How can a small helical protein grip a surface where nonpolar side chains lie among charged groups and exposed backbone? This site on the 10 kDa chaperonin poses that problem: covering hydrocarbon is generally favorable, but polar groups that lose their water need new partners.

Target sequence: MQTTADLIAKLNQPGARLRVAVVRIKSAKDTFVDMAPTEEQGAIRGVVEATPHAIYLDNGKMLPIGCVGQYIFDGSEDRFTVDLGGISKIVYEIAQGAA

Starting minibinder, 78 residues: SFIFTPQMVDYFLELMTNQFQMHLKYFKKKGYTKEELKEFFELFKEPFKKQMKKADEEGVRKMRETLEEFEKKVEAFS

Here is the predicted structure of the unmutated complex.
Amino acid sequence: MQTTADLIAKLNQPGARLRVAVVRIKSAKDTFVDMAPTEEQGAIRGVVEATPHAIYLDNGKMLPIGCVGQYIFDGSEDRFTVDLGGISKIVYEIAQGAA
Amino acid sequence: SFIFTPQMVDYFLELMTNQFQMHLKYFKKKGYTKEELKEFFELFKEPFKKQMKKADEEGVRKMRETLEEFEKKVEAFS
Repeated sequence: MQTTADLIAKLNQPGARLRVAVVRIKSAKDTFVDMAPTEEQGAIRGVVEATPHAIYLDNGKMLPIGCVGQYIFDGSEDRFTVDLGGISKIVYEIAQGAA
Repeated sequence: SFIFTPQMVDYFLELMTNQFQMHLKYFKKKGYTKEELKEFFELFKEPFKKQMKKADEEGVRKMRETLEEFEKKVEAFS
């Protein structure tokens, strides 16, 4: 995926699911360290709908696009990152149907 | 002009709370000092200052209250 439009298209495919795969945090020594998400963050959630403004999940939660954190795309087909001002990064993983 | 909805404020606060708790856990595990955490926390405040300019009065109050809770945890860090 290279753009938000690519993300929206992928998340609107039937059976799309989303989870947090990795949380990257900035240490006091100005380096990033990978941490496992909490059990709740790492739980797989079905995507109900994705719009240009938000991703709606099957647990009733909504993930805004573009107004909280910067969405970063690196060409991965199944991962994207939300960057919180360079101090924390949340790596999401997308799955389709039964893997 | 753009203003955060209540849902956007709630999402922001949940996200920042989760990230703050992970930072506290990591700093405590690695034995960082309170002073090191305070220096980091100054960077952590910047997203709050930015978002407070976009929220209504209730949203700003929620953000300020959450930030005060974080400050208490920073001061209590050992």

The structures and binding changes all come from computational modelling, and nothing is measured. Each candidate is made from the running best, initially the starting design, and only improvements carry forward.

What happens when Y11W enlarges an aromatic side chain in the binder's first helix?

Prediction: The candidate performs about the same in silico. Tryptophan keeps tyrosine's contacts with target L63, P64 and V68 and adds I65. Changes elsewhere, including a lost hydrogen bond from binder H23 to the target backbone, may offset that addition.

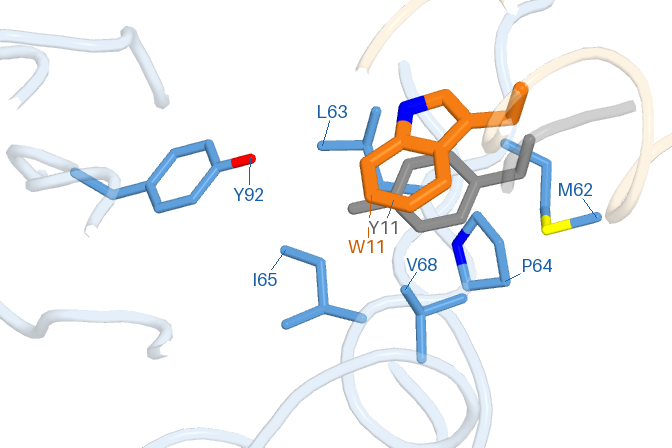
Y11W near target L63, P64, I65 and V68, with the old side chain gray, the new one orange and target residues blue. These views use one predicted model apiece and draw its polar contacts as dashes; some don't hold up in repeat predictions, and the text doesn't count them.

How does adding a hydroxyl with F44Y, in the second helix, affect the design?

Prediction: It is a far better predicted binder and becomes the running best. Both rings rest against target I87. The hydroxyl might suit a partly exposed position, but it gains no hydrogen bond to the target, and the contacts do not explain so large a change.

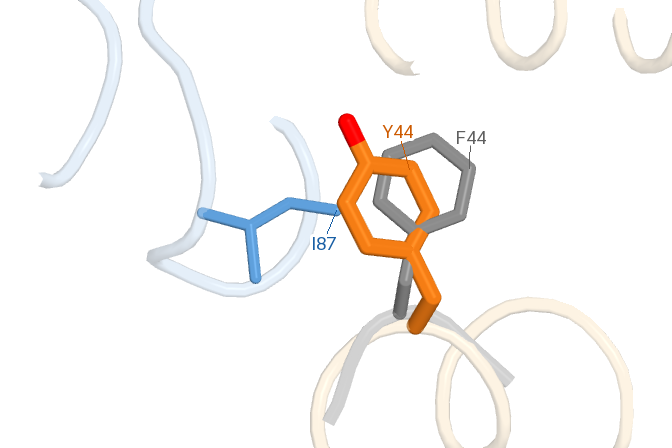
F44Y beside target I87.

What follows from shortening an acidic side chain in the first helix with E14D?

Prediction: Modelled binding is essentially unchanged. Glutamate forms a salt bridge with target K61, whereas aspartate has no lasting partner. The bridge apparently contributes little, perhaps because water competes for both charges.

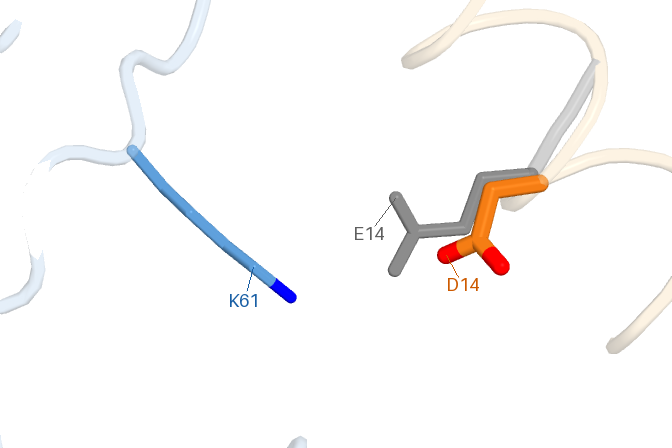
E14D with target K61.

How does Q51I, exchanging an amide for a branched hydrocarbon in the second helix, fare?

Prediction: By the model, this candidate is far less likely to bind. Glutamine hydrogen-bonds to the backbone of target C67, while isoleucine cannot and only grazes target V68. Binder H23 also loses its bond to the target K26 backbone. Leaving these polar groups unpartnered plausibly accounts for the cost.

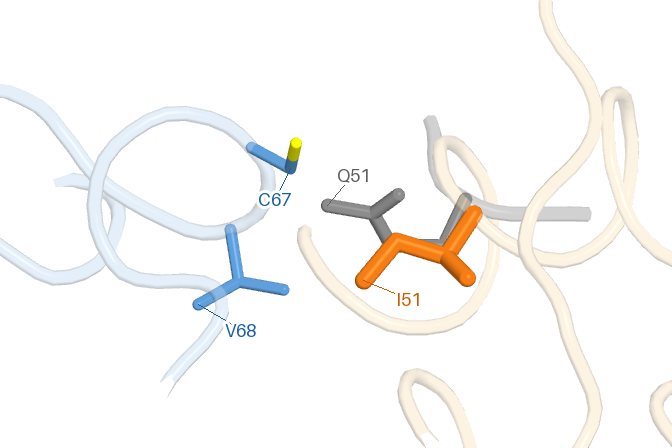
Q51I near target C67 and V68.

What does P47F do in the second helix?

Prediction: It outperforms the running best by a wide margin in silico and is kept. Proline scarcely reaches target I87, but phenylalanine lies against target L84, G85 and I87. Covering this nonpolar patch probably helps, and removing proline may also steady the helix. Nearby, binder Q51 gains a hydrogen bond to the target V68 backbone.

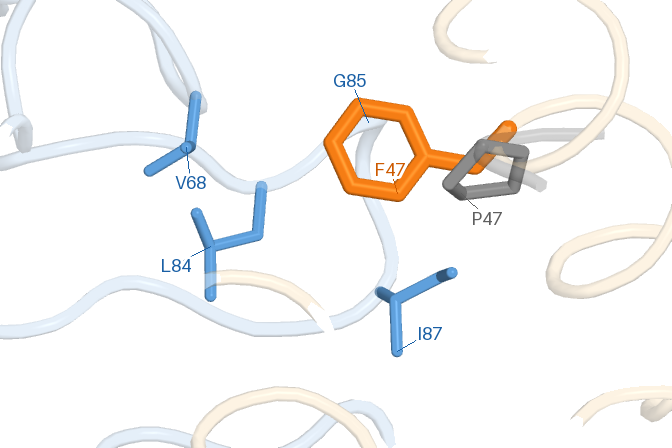
P47F with target V68, L84, G85 and I87.

What is the effect of placing a ring early in the first helix with M8Y?

Prediction: The model finds binding about equally likely. Methionine touches target P64; tyrosine also reaches target H53, M62 and C67 and hydrogen-bonds to the nearby backbone. Meanwhile, binder Y11 shifts away from target L63, I65 and V68, so the candidate may simply trade one set of interactions for another.

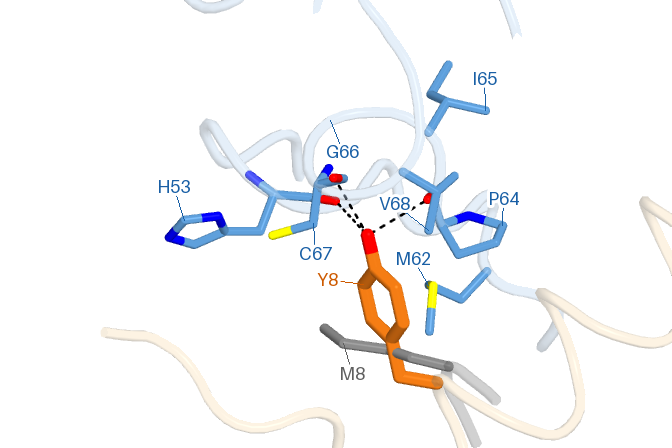
M8Y among target H53, M62, P64 and C67.

How does F4M, replacing a ring with a flexible chain in the binder's opening loop, compare?

Prediction: The result is a better predicted binder, and F4M carries forward. Either side chain meets target C67 and V68, though methionine may fit them more comfortably. Binder Y11 also moves toward target K61 and M62, and binder E14 regains a salt bridge with target K61, so the benefit need not be local.

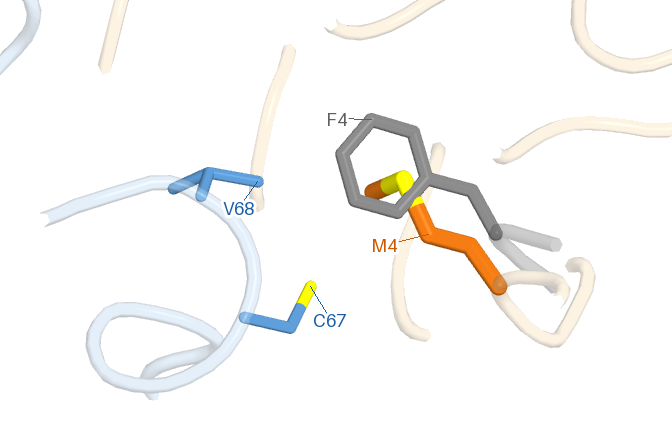
F4M beside target C67 and V68.

What happens when Y11S removes a ring from the first helix?

Prediction: The two designs run level in silico. Serine still touches target M62 and P64, loses K61, and hydrogen-bonds to the target backbone at M62 instead of G60. Together with Y11W, this suggests that size matters little here. Tyrosine stays.

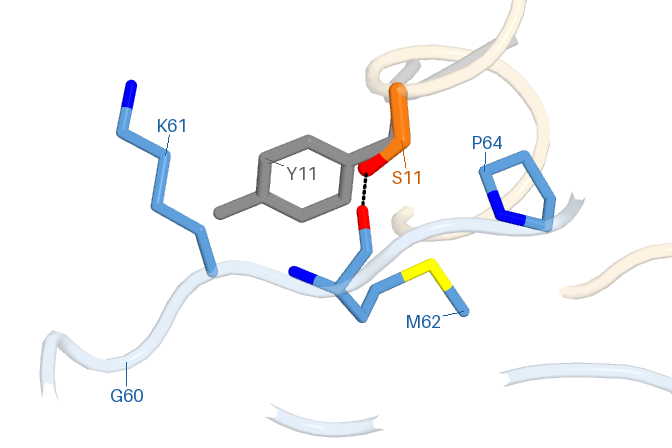
Y11S near target G60, K61, M62 and P64.

How does the second helix respond to the extra hydroxyl of F47Y?

Prediction: This is a comparable predicted binder, so phenylalanine remains. Tyrosine preserves the contacts with target L84, G85 and I87 and adds a hydrogen bond to the target V68 backbone. That bond may only repay the cost of taking the hydroxyl out of water.

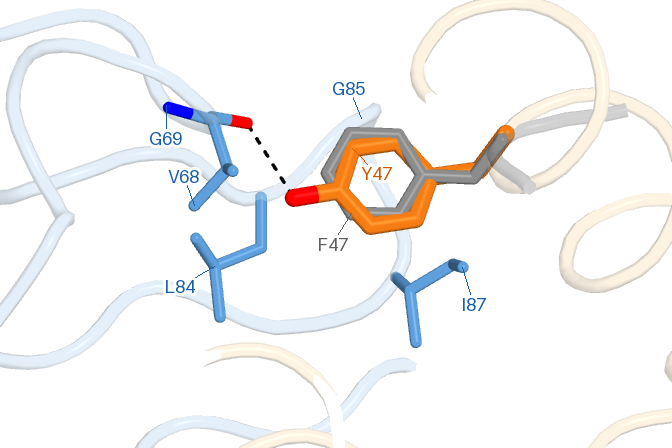
F47Y with target V68, L84, G85 and I87.

What comes of combining F2I in the opening loop with M22L in the first helix?

Prediction: The pair underperforms severely in silico. Isoleucine retains phenylalanine's partners, target H53 and C67. Leucine keeps target I25 and gains M35, but loses the V23 and P37 that methionine reaches. Losing either the flat ring or the longer chain could hurt, and this candidate cannot separate them.

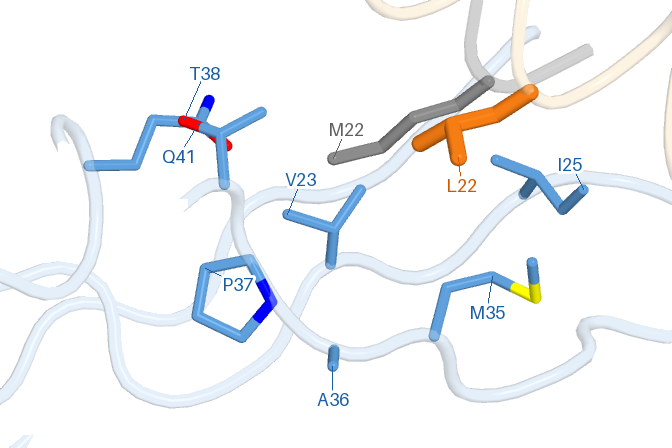
M22L among target V23, I25, M35 and P37.

What if each helix receives a methionine, through F12M and L43M?

Prediction: By the model, the candidate is about as likely to bind as before. Binder position 12 stays against target V68, while position 43 keeps target K26 and I87 and adds G86. Other contacts slip away, including binder M4 with target V68. The substitutions may each be tolerated, or their effects may cancel.

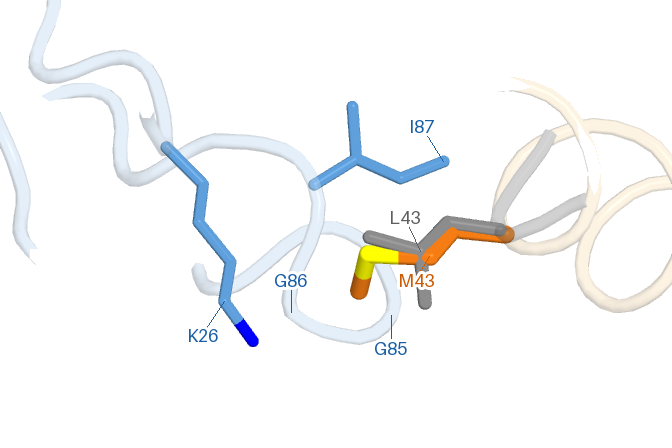
L43M near target K26, G85, G86 and I87.

What about F2L alone in the opening loop?

Prediction: It makes a poorer predicted binder. Leucine stays against target C67 but loses H53. An aromatic face probably suits that histidine better than a branched chain does, which is consistent with the candidate containing F2I.

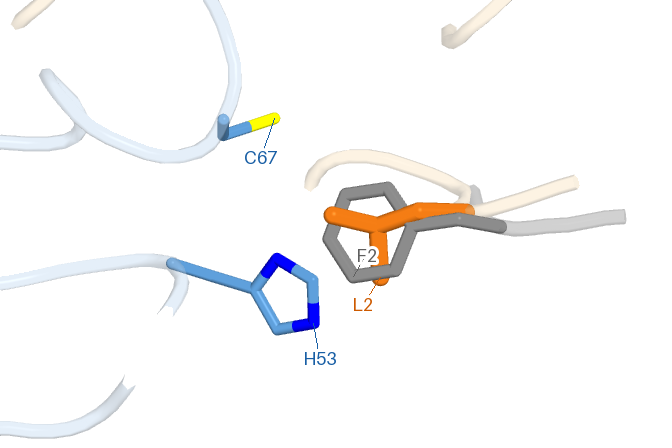
F2L with target H53 and C67.

How does exchanging one positive side chain for another with K49R, in the second helix, turn out?

Prediction: Computed binding holds steady. Neither lysine nor arginine keeps in touch with the target, so the substitution probably has little bearing on the interface.

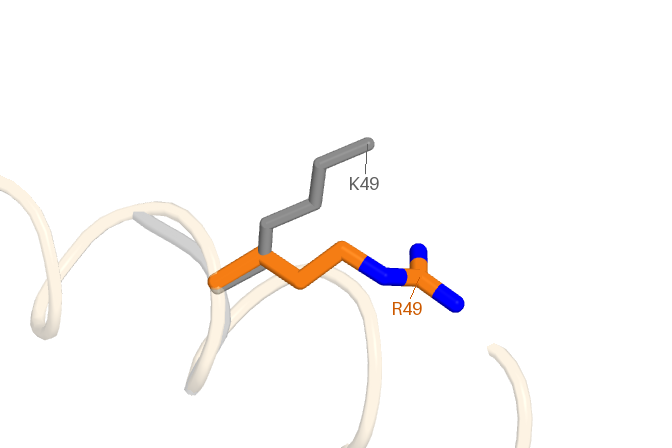
K49R, with no target residue close enough to be drawn.

What does Q7W do near the start of the first helix?

Prediction: It underperforms in silico. Tryptophan keeps glutamine's contact with target M62 and adds P64, but binder F2, M4 and M8 lose target H53, V68 and M62, respectively. The bulky ring seems to gain its place at its neighbors' expense.

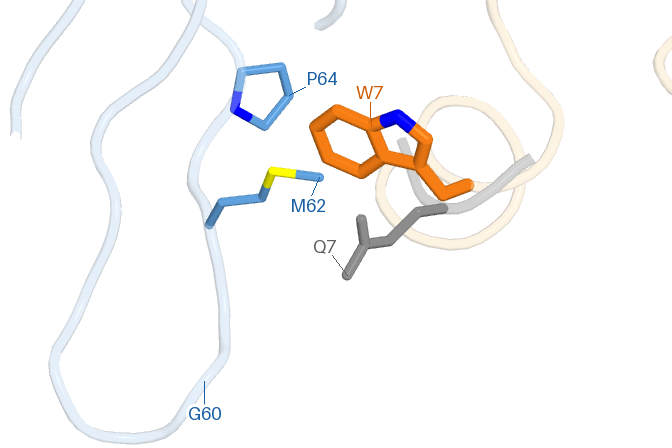
Q7W near target G60, M62 and P64.

What follows when F27D puts a negative charge late in the first helix?

Prediction: Binding becomes less likely, by the model. Phenylalanine rests on target A28, whereas aspartate only brushes target S27 and A28. A short carboxylate is probably poor cover for alanine's methyl group, and a new salt bridge between binder E36 and target K29 apparently cannot compensate.

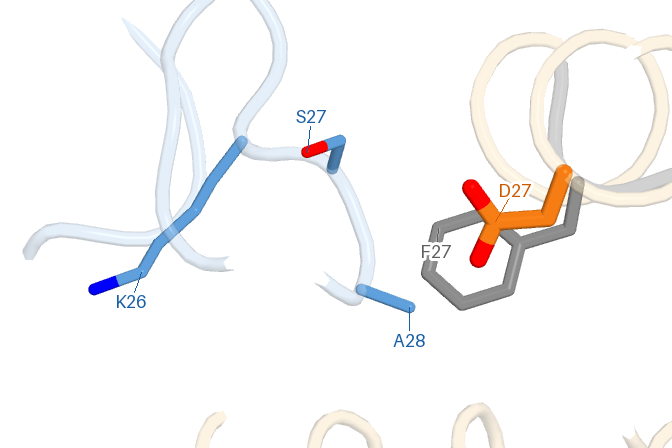
F27D beside target K26, S27 and A28.

How does introducing a branch in the opening loop with M4L compare?

Prediction: This candidate is a poorer predicted binder. Leucine meets target C67 and V68 just as methionine does, so the contacts leave the decline unexplained. Since phenylalanine also trails methionine here, a slender, flexible chain may fit best.

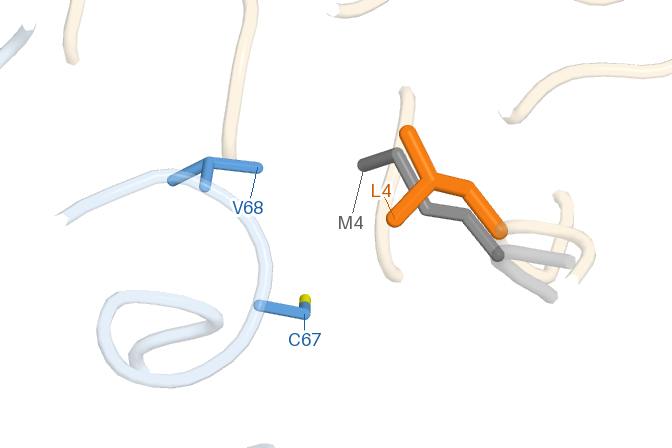
M4L beside target C67 and V68.

What results from pairing Q19I in the first helix with F40L in the second?

Prediction: Together they outperform the running best in silico, and both are kept. Isoleucine stays against target S88 but gives up glutamine's hydrogen bond to it, while leucine keeps phenylalanine's contact with target K26. Binder L15, M16 and M22 gain target I90, I87 and M35, respectively. Closer nonpolar packing along the first helix may explain the gain, though neither substitution can be credited alone.

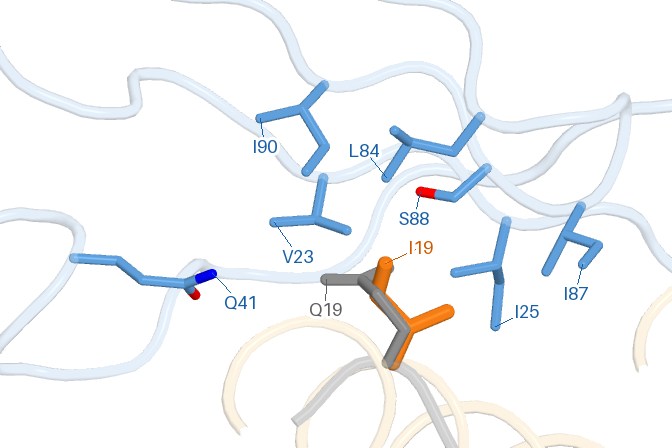
Q19I among target L84, I87, S88 and I90.

The best design overall carries F4M, Q19I, F40L, F44Y and P47F. It is a far better predicted binder than the start, with a confidently modelled interface.

Final sequence: SFIMTPQMVDYFLELMTNIFQMHLKYFKKKGYTKEELKELFELYKEFFKKQMKKADEEGVRKMRETLEEFEKKVEAFS

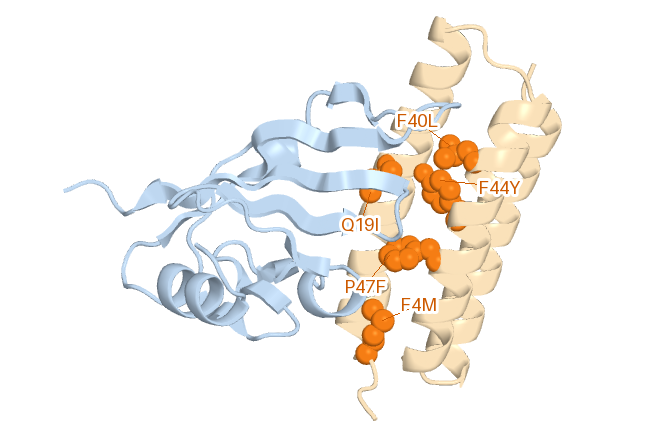
The final complex, with the target pale blue, the binder pale orange and side chains that differ from the start as orange spheres.

For this target, the predictions favor aromatic rings beside target I87: tyrosine at binder position 44, and phenylalanine or tyrosine at 47. Around target C67 and V68, they favor a ring at binder position 2, flexible methionine at 4 and polar glutamine at 51. Phenylalanine at binder position 27 covers target A28, and binder I19 and L40 are supported as a pair. Binder positions 11, 14 and 49 tolerate the substitutions tried.

The predictions argue against proline at binder position 47, isoleucine at 51, leucine at 2 or 4, tryptophan at 7, aspartate at 27, and F2I combined with M22L. An added contact or hydrogen bond does not by itself ensure better predicted binding, especially when neighboring side chains lose theirs.